Student: The target is a helix-turn-helix domain-containing protein from Paenibacillaceae, with this sequence: MSDRIYVKFYVDAVRSGLVADMGAERFQTLAVIASYMDANGRCFPSQETIAAALGIRRENANKRVKSLLAYKWRGRPVVTAERRRGRTEYTIDTEICFGMF

The starting design is an 83-residue minibinder: DNYEDVEVEELALRISEYSVYFSLVLSNGEEFDMDLSSMSLKELEEARKRLIRAIERYRKNKGIANILEFFLVQTKVEIKKLQ

Structure prediction before any mutation:
Amino acid sequence: MSDRIYVKFYVDAVRSGLVADMGAERFQTLAVIASYMDANGRCFPSQETIAAALGIRRENANKRVKSLLAYKWRGRPVVTAERRRGRTEYTIDTEICFGMF
Amino acid sequence: DNYEDVEVEELALRISEYSVYFSLVLSNGEEFDMDLSSMSLKELEEARKRLIRAIERYRKNKGIANILEFFLVQTKVEIKKLQ
Repeated sequence: MSDRIYVKFYVDAVRSGLVADMGAERFQTLAVIASYMDANGRCFPSQETIAAALGIRRENANKRVKSLLAYKWRGRPVVTAERRRGRTEYTIDTEICFGMF
Repeated sequence: DNYEDVEVEELALRISEYSVYFSLVLSNGEEFDMDLSSMSLKELEEARKRLIRAIERYRKNKGIANILEFFLVQTKVEIKKLQ
């Protein structure tokens, strides 16, 4: 049986102008990363996984991710990344755009 | 029909290996409720065309247009899986 599991989206992200400001490419990248959020709120998609989900080449996914990681909204990153045990762990600011139920 | 003042009432996303689903409810009553993983190629092509037209309608509402662009990207990815 397939239950629907949703990442929560805060409508205030649109009303505040955040989604408009970050742009289509950054929003797309953030949404893909957020869709891999595990039960502990951590996200581990590979660059190849992100590329496939966006329908782009891995090199371009890397550029998209770098642009997103450099982005700040009101002085705060919307997502950060850390290398752990040979892979990248993404931490989404769950108070801004996407959260868990 | 002032698309510039439309607001998002609800957005739900599920993207996994087995399911690509999104739902968008707008304050003007327009809804996008799409289970892309269950669609045929023909249905996906219709969804793609619908999304392209919607992006044009909402072009001056950058937040909503950016969300619709994401839906379009996902639709194109699903089409490619069936080809």

How does it sit?

Tutor: Every structure and outcome here is computed, and none is measured. The binder's first strand and the loop before it lie along the target's N-terminal stretch, reaching target S35 and F98. Its second helix crosses target residues 19 to 31 and extends to A53 and L54. Each trial modifies the parent sequence, meaning the best design so far.

Student: The first trial has E to D at position 9, E to I at position 10 and V to I at position 73. Both glutamates graze target V11, and V73 rests on target L54. Is the variant predicted to bind less or more avidly than the parent sequence?

Tutor: Far less avidly, as predicted, with no reliable placement on the target. Isoleucine may crowd L54, but the three replacements cannot be judged separately.

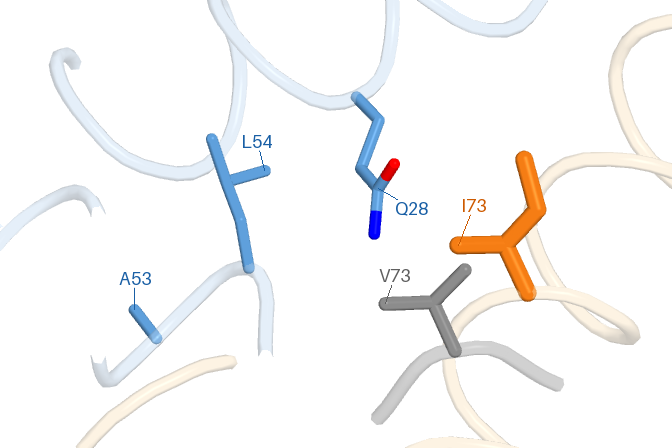
V to I at position 73 near target Q28, A53 and L54, with the old side chain gray, the new one orange and target residues blue. In every panel, a dashed line is a polar contact in that particular model; the text goes by what most predictions agree on, which may be fewer bonds.

Student: Take I to L at position 15 and N to F at position 66. I15 touches target S35, while N66 hydrogen-bonds to the target's V19 backbone and lies against G23 and A24. Better, worse or the same?

Tutor: Much worse in the prediction, which finds no convincing complex. Phenylalanine cannot make that hydrogen bond, and leucine suits a strand less well than isoleucine; either could matter.

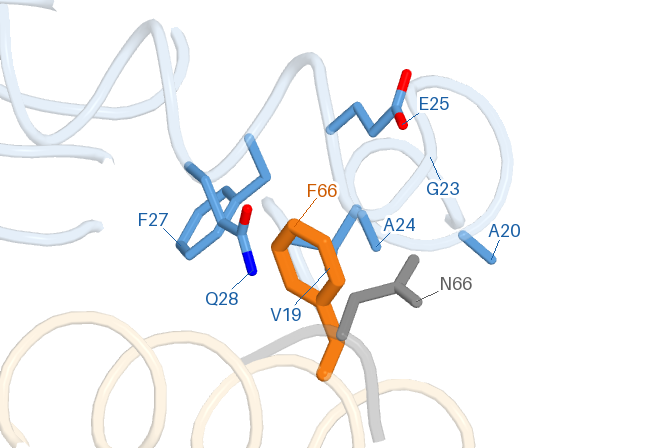
N to F at position 66 near target V19, G23 and A24.

Student: Now E to D at position 10, Y to E at position 21 and Q to N at position 74. E10 skims target V11, Y21 meets target Y6, and Q74 hydrogen-bonds to the target's A53 backbone. Would the predicted binding be weaker or stronger?

Tutor: Much weaker, as modelled, with the binding mode unresolved. Glutamate gives up an aromatic contact, and the shorter asparagine may fall short of A53.

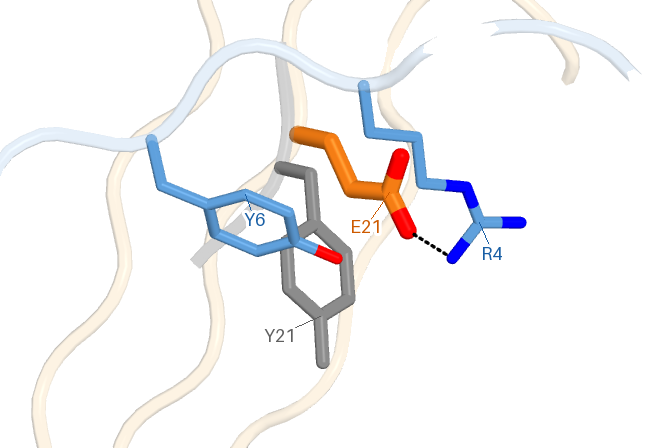
Y to E at position 21 near target R4 and Y6.

Student: Were the binder to carry I to K at position 15, I to A at position 67 and V to T at position 77, how would it fare? I15 meets target S35, I67 meets target F27, and V77 brushes target residues 52 to 55.

Tutor: Likely far worse than the parent sequence, and no trustworthy arrangement emerges. All three replacements reduce hydrophobic character, which may loosen the interface or the fold.

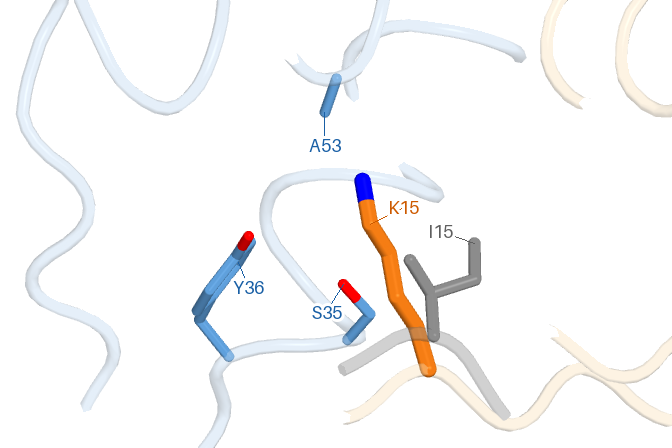
I to K at position 15, overlaid on the parent's pose, near target S35, Y36 and A53.

Student: Consider E to W at position 7, V to M at position 8 and G to I at position 63. E7 forms a salt bridge with target R15, V8 touches target V11 and V14, and G63 grazes target V14, V19 and A20. Is it expected to be less or more avid?

Tutor: Far less avid, by prediction, with no dependable docking. Every replacement adds bulk, and the space beside glycine may be too tight for isoleucine.

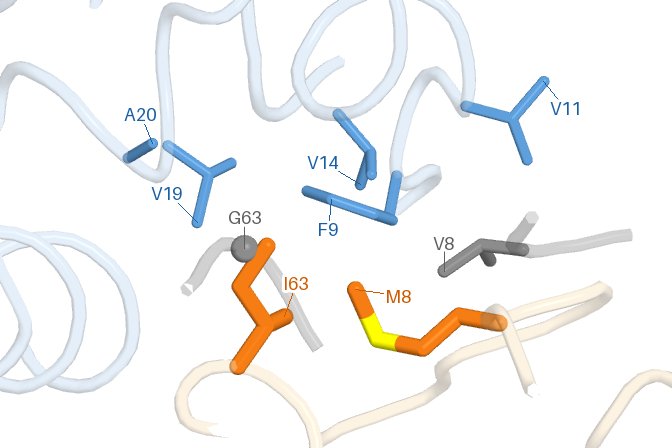
V to M at position 8 and G to I at position 63 near target V11, V14, V19 and A20.

Student: Is L to R at position 11, with G to E at position 63 and F to Y at position 70, better, worse or the same? L11 lies on target F9, G63 skims target V14, V19 and A20, and F70 nestles against target F27, Q28 and A31.

Tutor: The prediction is much worse, and the fit is undetermined. Bringing two charges and a hydroxyl to a largely nonpolar surface is probably costly.

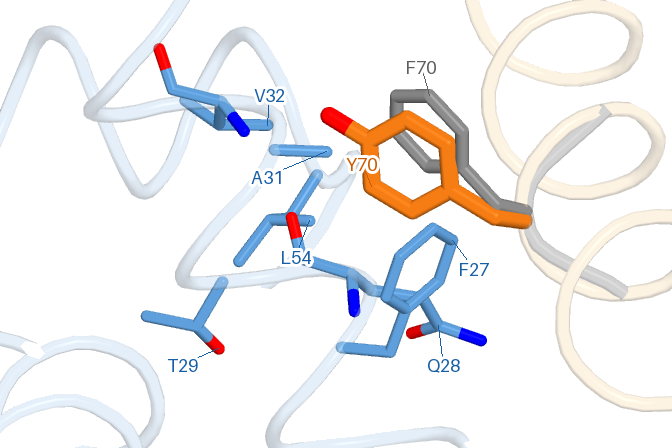
F to Y at position 70, overlaid on the parent's pose, near target F27, Q28 and A31.

Student: Would E to L at position 7, N to Q at position 66 and I to M at position 67 weaken or strengthen the predicted binding? The old residues contact target R15, the target's V19 backbone and target F27, respectively.

Tutor: They are expected to weaken it greatly; no credible complex forms. Glutamine keeps the amide, but its extra length may misplace the hydrogen bond.

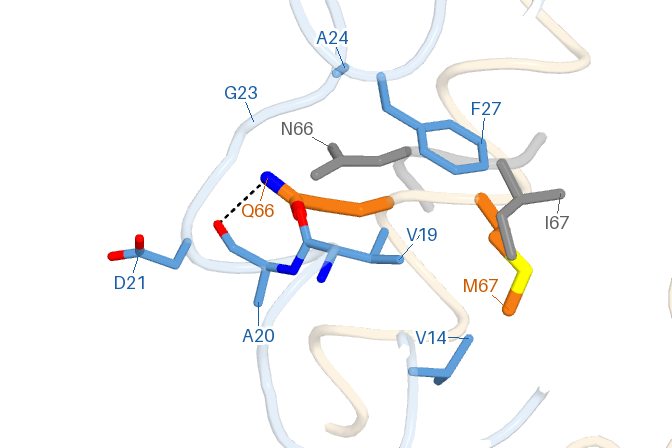
N to Q at position 66 and I to M at position 67 near target V19, A24 and F27.

Student: How would N to E at position 66, I to V at position 67 and V to I at position 77 fare? N66 bonds to the target's V19 backbone, I67 touches target F27, and V77 lightly meets target residues 52 to 55.

Tutor: Likely far worse, with the binder's position uncertain. Charged glutamate cannot donate a hydrogen bond to a backbone carbonyl, which may outweigh the two conservative replacements.

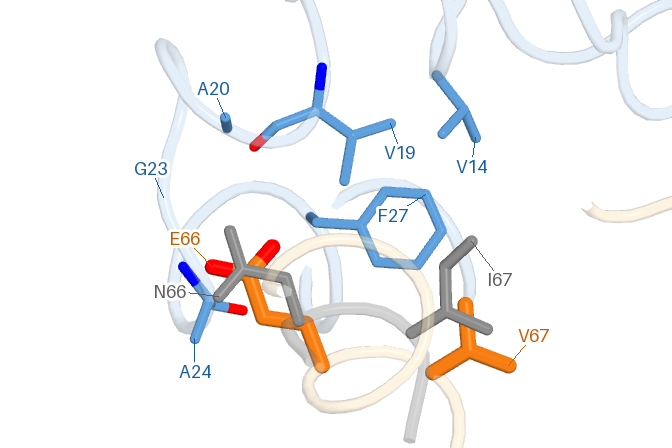
N to E at position 66 and I to V at position 67 near target V19, G23 and F27.

Student: Take E to K at position 7, E to D at position 9 and I to A at position 67. E7 pairs with target R15, E9 grazes target V11, and I67 rests on target F27. Less or more avid, as modelled?

Tutor: Predicted to be far less avid, without a settled orientation. Lysine could repel R15, aspartate is a poor strand former, and alanine may leave a cavity.

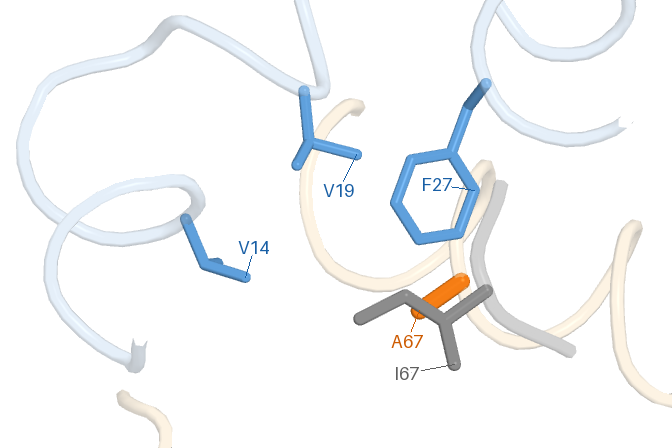
I to A at position 67 near target V14, V19 and F27.

Student: Now E to Y at position 10, R to Y at position 14 and N to Q at position 66. E10 brushes target V11, and N66 bonds to the target's V19 backbone. R14 bonds to the target's D3 backbone and lies along R4, I5 and Y6. Better, worse or the same?

Tutor: Much worse as modelled, with no reliable binding geometry. Glutamine at 66 is again a suspect, though either tyrosine could contribute.

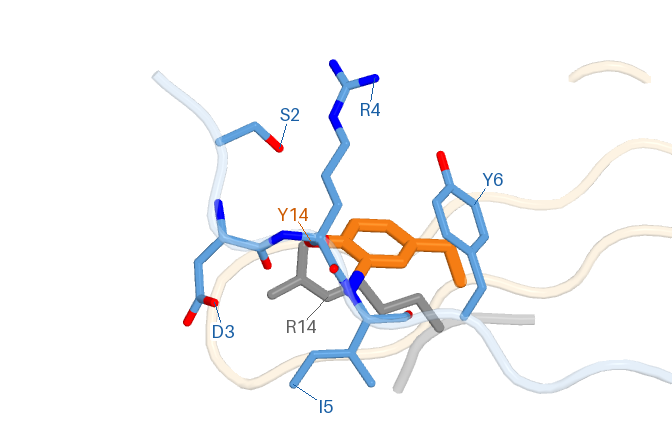
R to Y at position 14 near target D3, R4, I5 and Y6.

Student: With G to I at position 63, E to D at position 69 and F to W at position 70, is the predicted binding weaker or stronger? G63 skims target V14, V19 and A20, E69 touches target A24, and F70 meets target F27, Q28 and A31.

Tutor: It is expected to be much weaker, and the complex is ill defined. Isoleucine and tryptophan may prop the helix off the target, while aspartate favors helices less than glutamate.

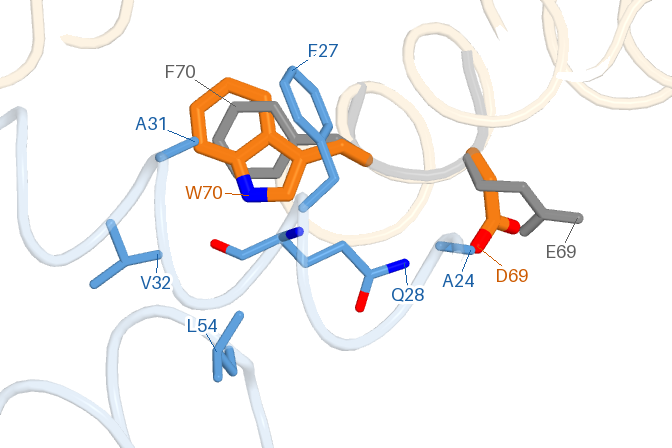
F to W at position 70 and E to D at position 69, overlaid on the parent's pose, near target A24, F27 and A31.

Student: Were the binder to carry E to M at position 10 and E to Y at position 69, how would it fare? E10 grazes target V11, and E69 lies against target A24.

Tutor: Likely far worse, with no believable placement. These modest contacts do not explain so large a drop.

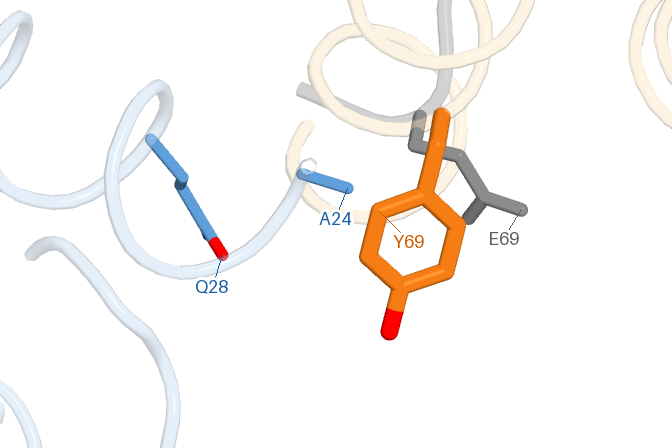
E to Y at position 69 near target A24 and Q28.

Student: Consider E to Q at position 9 and R to Q at position 14. E9 skims target V11, and R14 spans target D3 to Y6, bonding to D3's backbone. Is the variant predicted to be less or more avid?

Tutor: About equally avid in the prediction, so the parent sequence stays. Q9 still grazes target V11. Q14 touches target R4 and I5 and bonds to I5's backbone instead, suggesting that arginine is dispensable here.

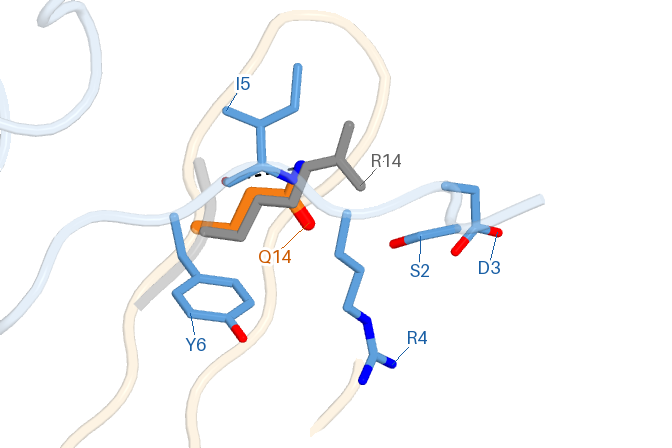
R to Q at position 14 near target D3, R4, I5 and Y6.

Student: Is I to L at position 15, with N to W at position 66 and F to S at position 70, better, worse or the same? I15 meets target S35, N66 bonds to the target's V19 backbone, and F70 covers target F27, Q28 and A31.

Tutor: Predicted to be much worse, with no clear docking. Tryptophan probably overfills the space at 66, while serine removes the ring at 70.

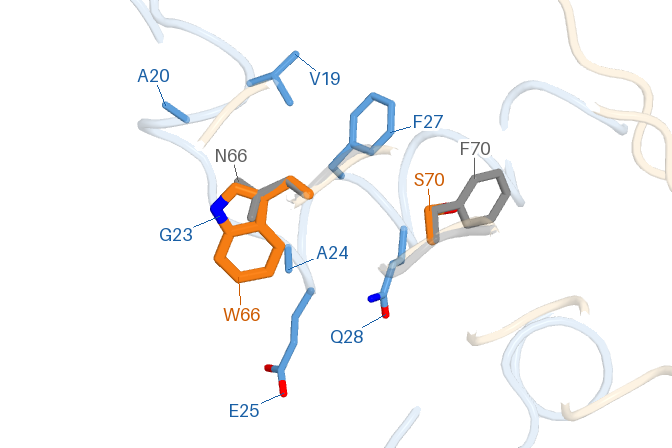
N to W at position 66 and F to S at position 70, overlaid on the parent's pose, near target V19, G23 and F27.

Student: Would L to F at position 13 and R to K at position 14 make the predicted binding weaker or stronger? L13 touches target F98, and R14 runs along target D3 to Y6.

Tutor: Stronger, as modelled, and this becomes the parent sequence. F13 touches target V7 and A31 as well as F98, while K14 keeps only Y6. Binder F13 and L11 gain backbone hydrogen bonds with target V7 and F9, respectively. Binder A12 gains target K8, and binder V8 loses target V11. The ring may fill a hydrophobic hollow and help the strands pair, though lysine could share the credit.

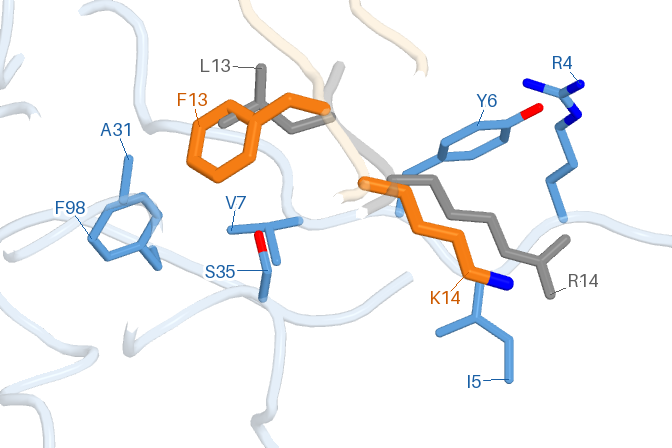
L to F at position 13 and R to K at position 14 near target Y6, V7, A31 and F98.

Student: How would S to T at position 16, S to D at position 27 and V to A at position 73 fare? Neither serine has a lasting target contact, and V73 rests on target L54.

Tutor: Likely better, and all three are carried forward. T16 meets target Y36, D27 has no steady partner, and A73 brushes target Q28. Binder L11 gains target F27, binder N66 adds a bond to the target's A20 backbone, and binder V77 settles against target G55. The binder's E7 salt bridge and I67's contact with target F27 disappear. Threonine's methyl may help, or alanine may let the helix reseat.

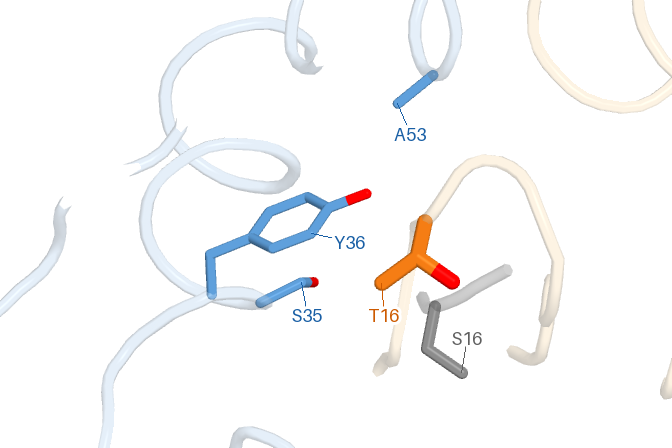
S to T at position 16 near target S35, Y36 and A53.

Student: Take I to V at position 15, E to R at position 45 and E to K at position 69. I15 now touches target V32 and bonds through its backbone to target S35. E45 has no steady target contact, and E69 only grazes target A24. Is it expected to be less or more avid?

Tutor: More avid, as predicted, so this becomes the parent sequence. V15 keeps both contacts, R45 has no steady partner, and K69 lies more firmly against target A24. Valine preserves the strand-friendly branching that leucine and lysine lack, but the contacts do little to explain the gain.

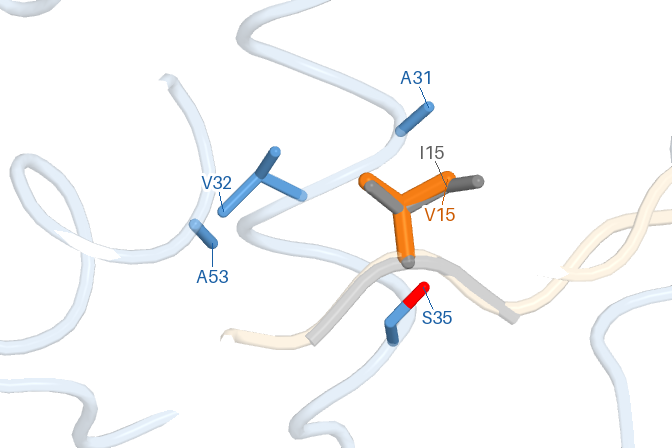
I to V at position 15 near target A31, V32 and S35.

Student: Which design is best overall?

Tutor: That one, predicted to bind far better than the start, with a confidently modelled interface: DNYEDVEVEELAFKVTEYSVYFSLVLDNGEEFDMDLSSMSLKELREARKRLIRAIERYRKNKGIANILKFFLAQTKVEIKKLQ

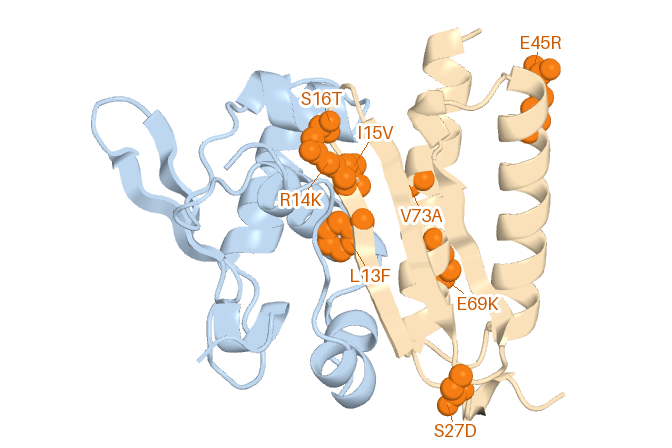
The final complex, with the target pale blue, the binder pale orange and side chains that differ from the start as orange spheres.

Student: What does this target want from a binder?

Tutor: The predictions favor a strand that pairs with target V7 and F9, with hydrophobic L11 and aromatic F13 against target F9 and F27. Along that strand and the adjoining loop, they favor a flexible polar residue at 14, beta-branched residues at 15 and 16, and aromatic Y21 nearby against target Y6.

On the helix, they favor glycine at 63, a short amide at 66 for the target backbone, isoleucine at 67, phenylalanine at 70, a small residue at 73 and glutamine at 74. They disfavor extra bulk at 63, 66 and 73, charge at 11 or 63, and replacing F70. Since every trial combines replacements, these preferences remain inferences.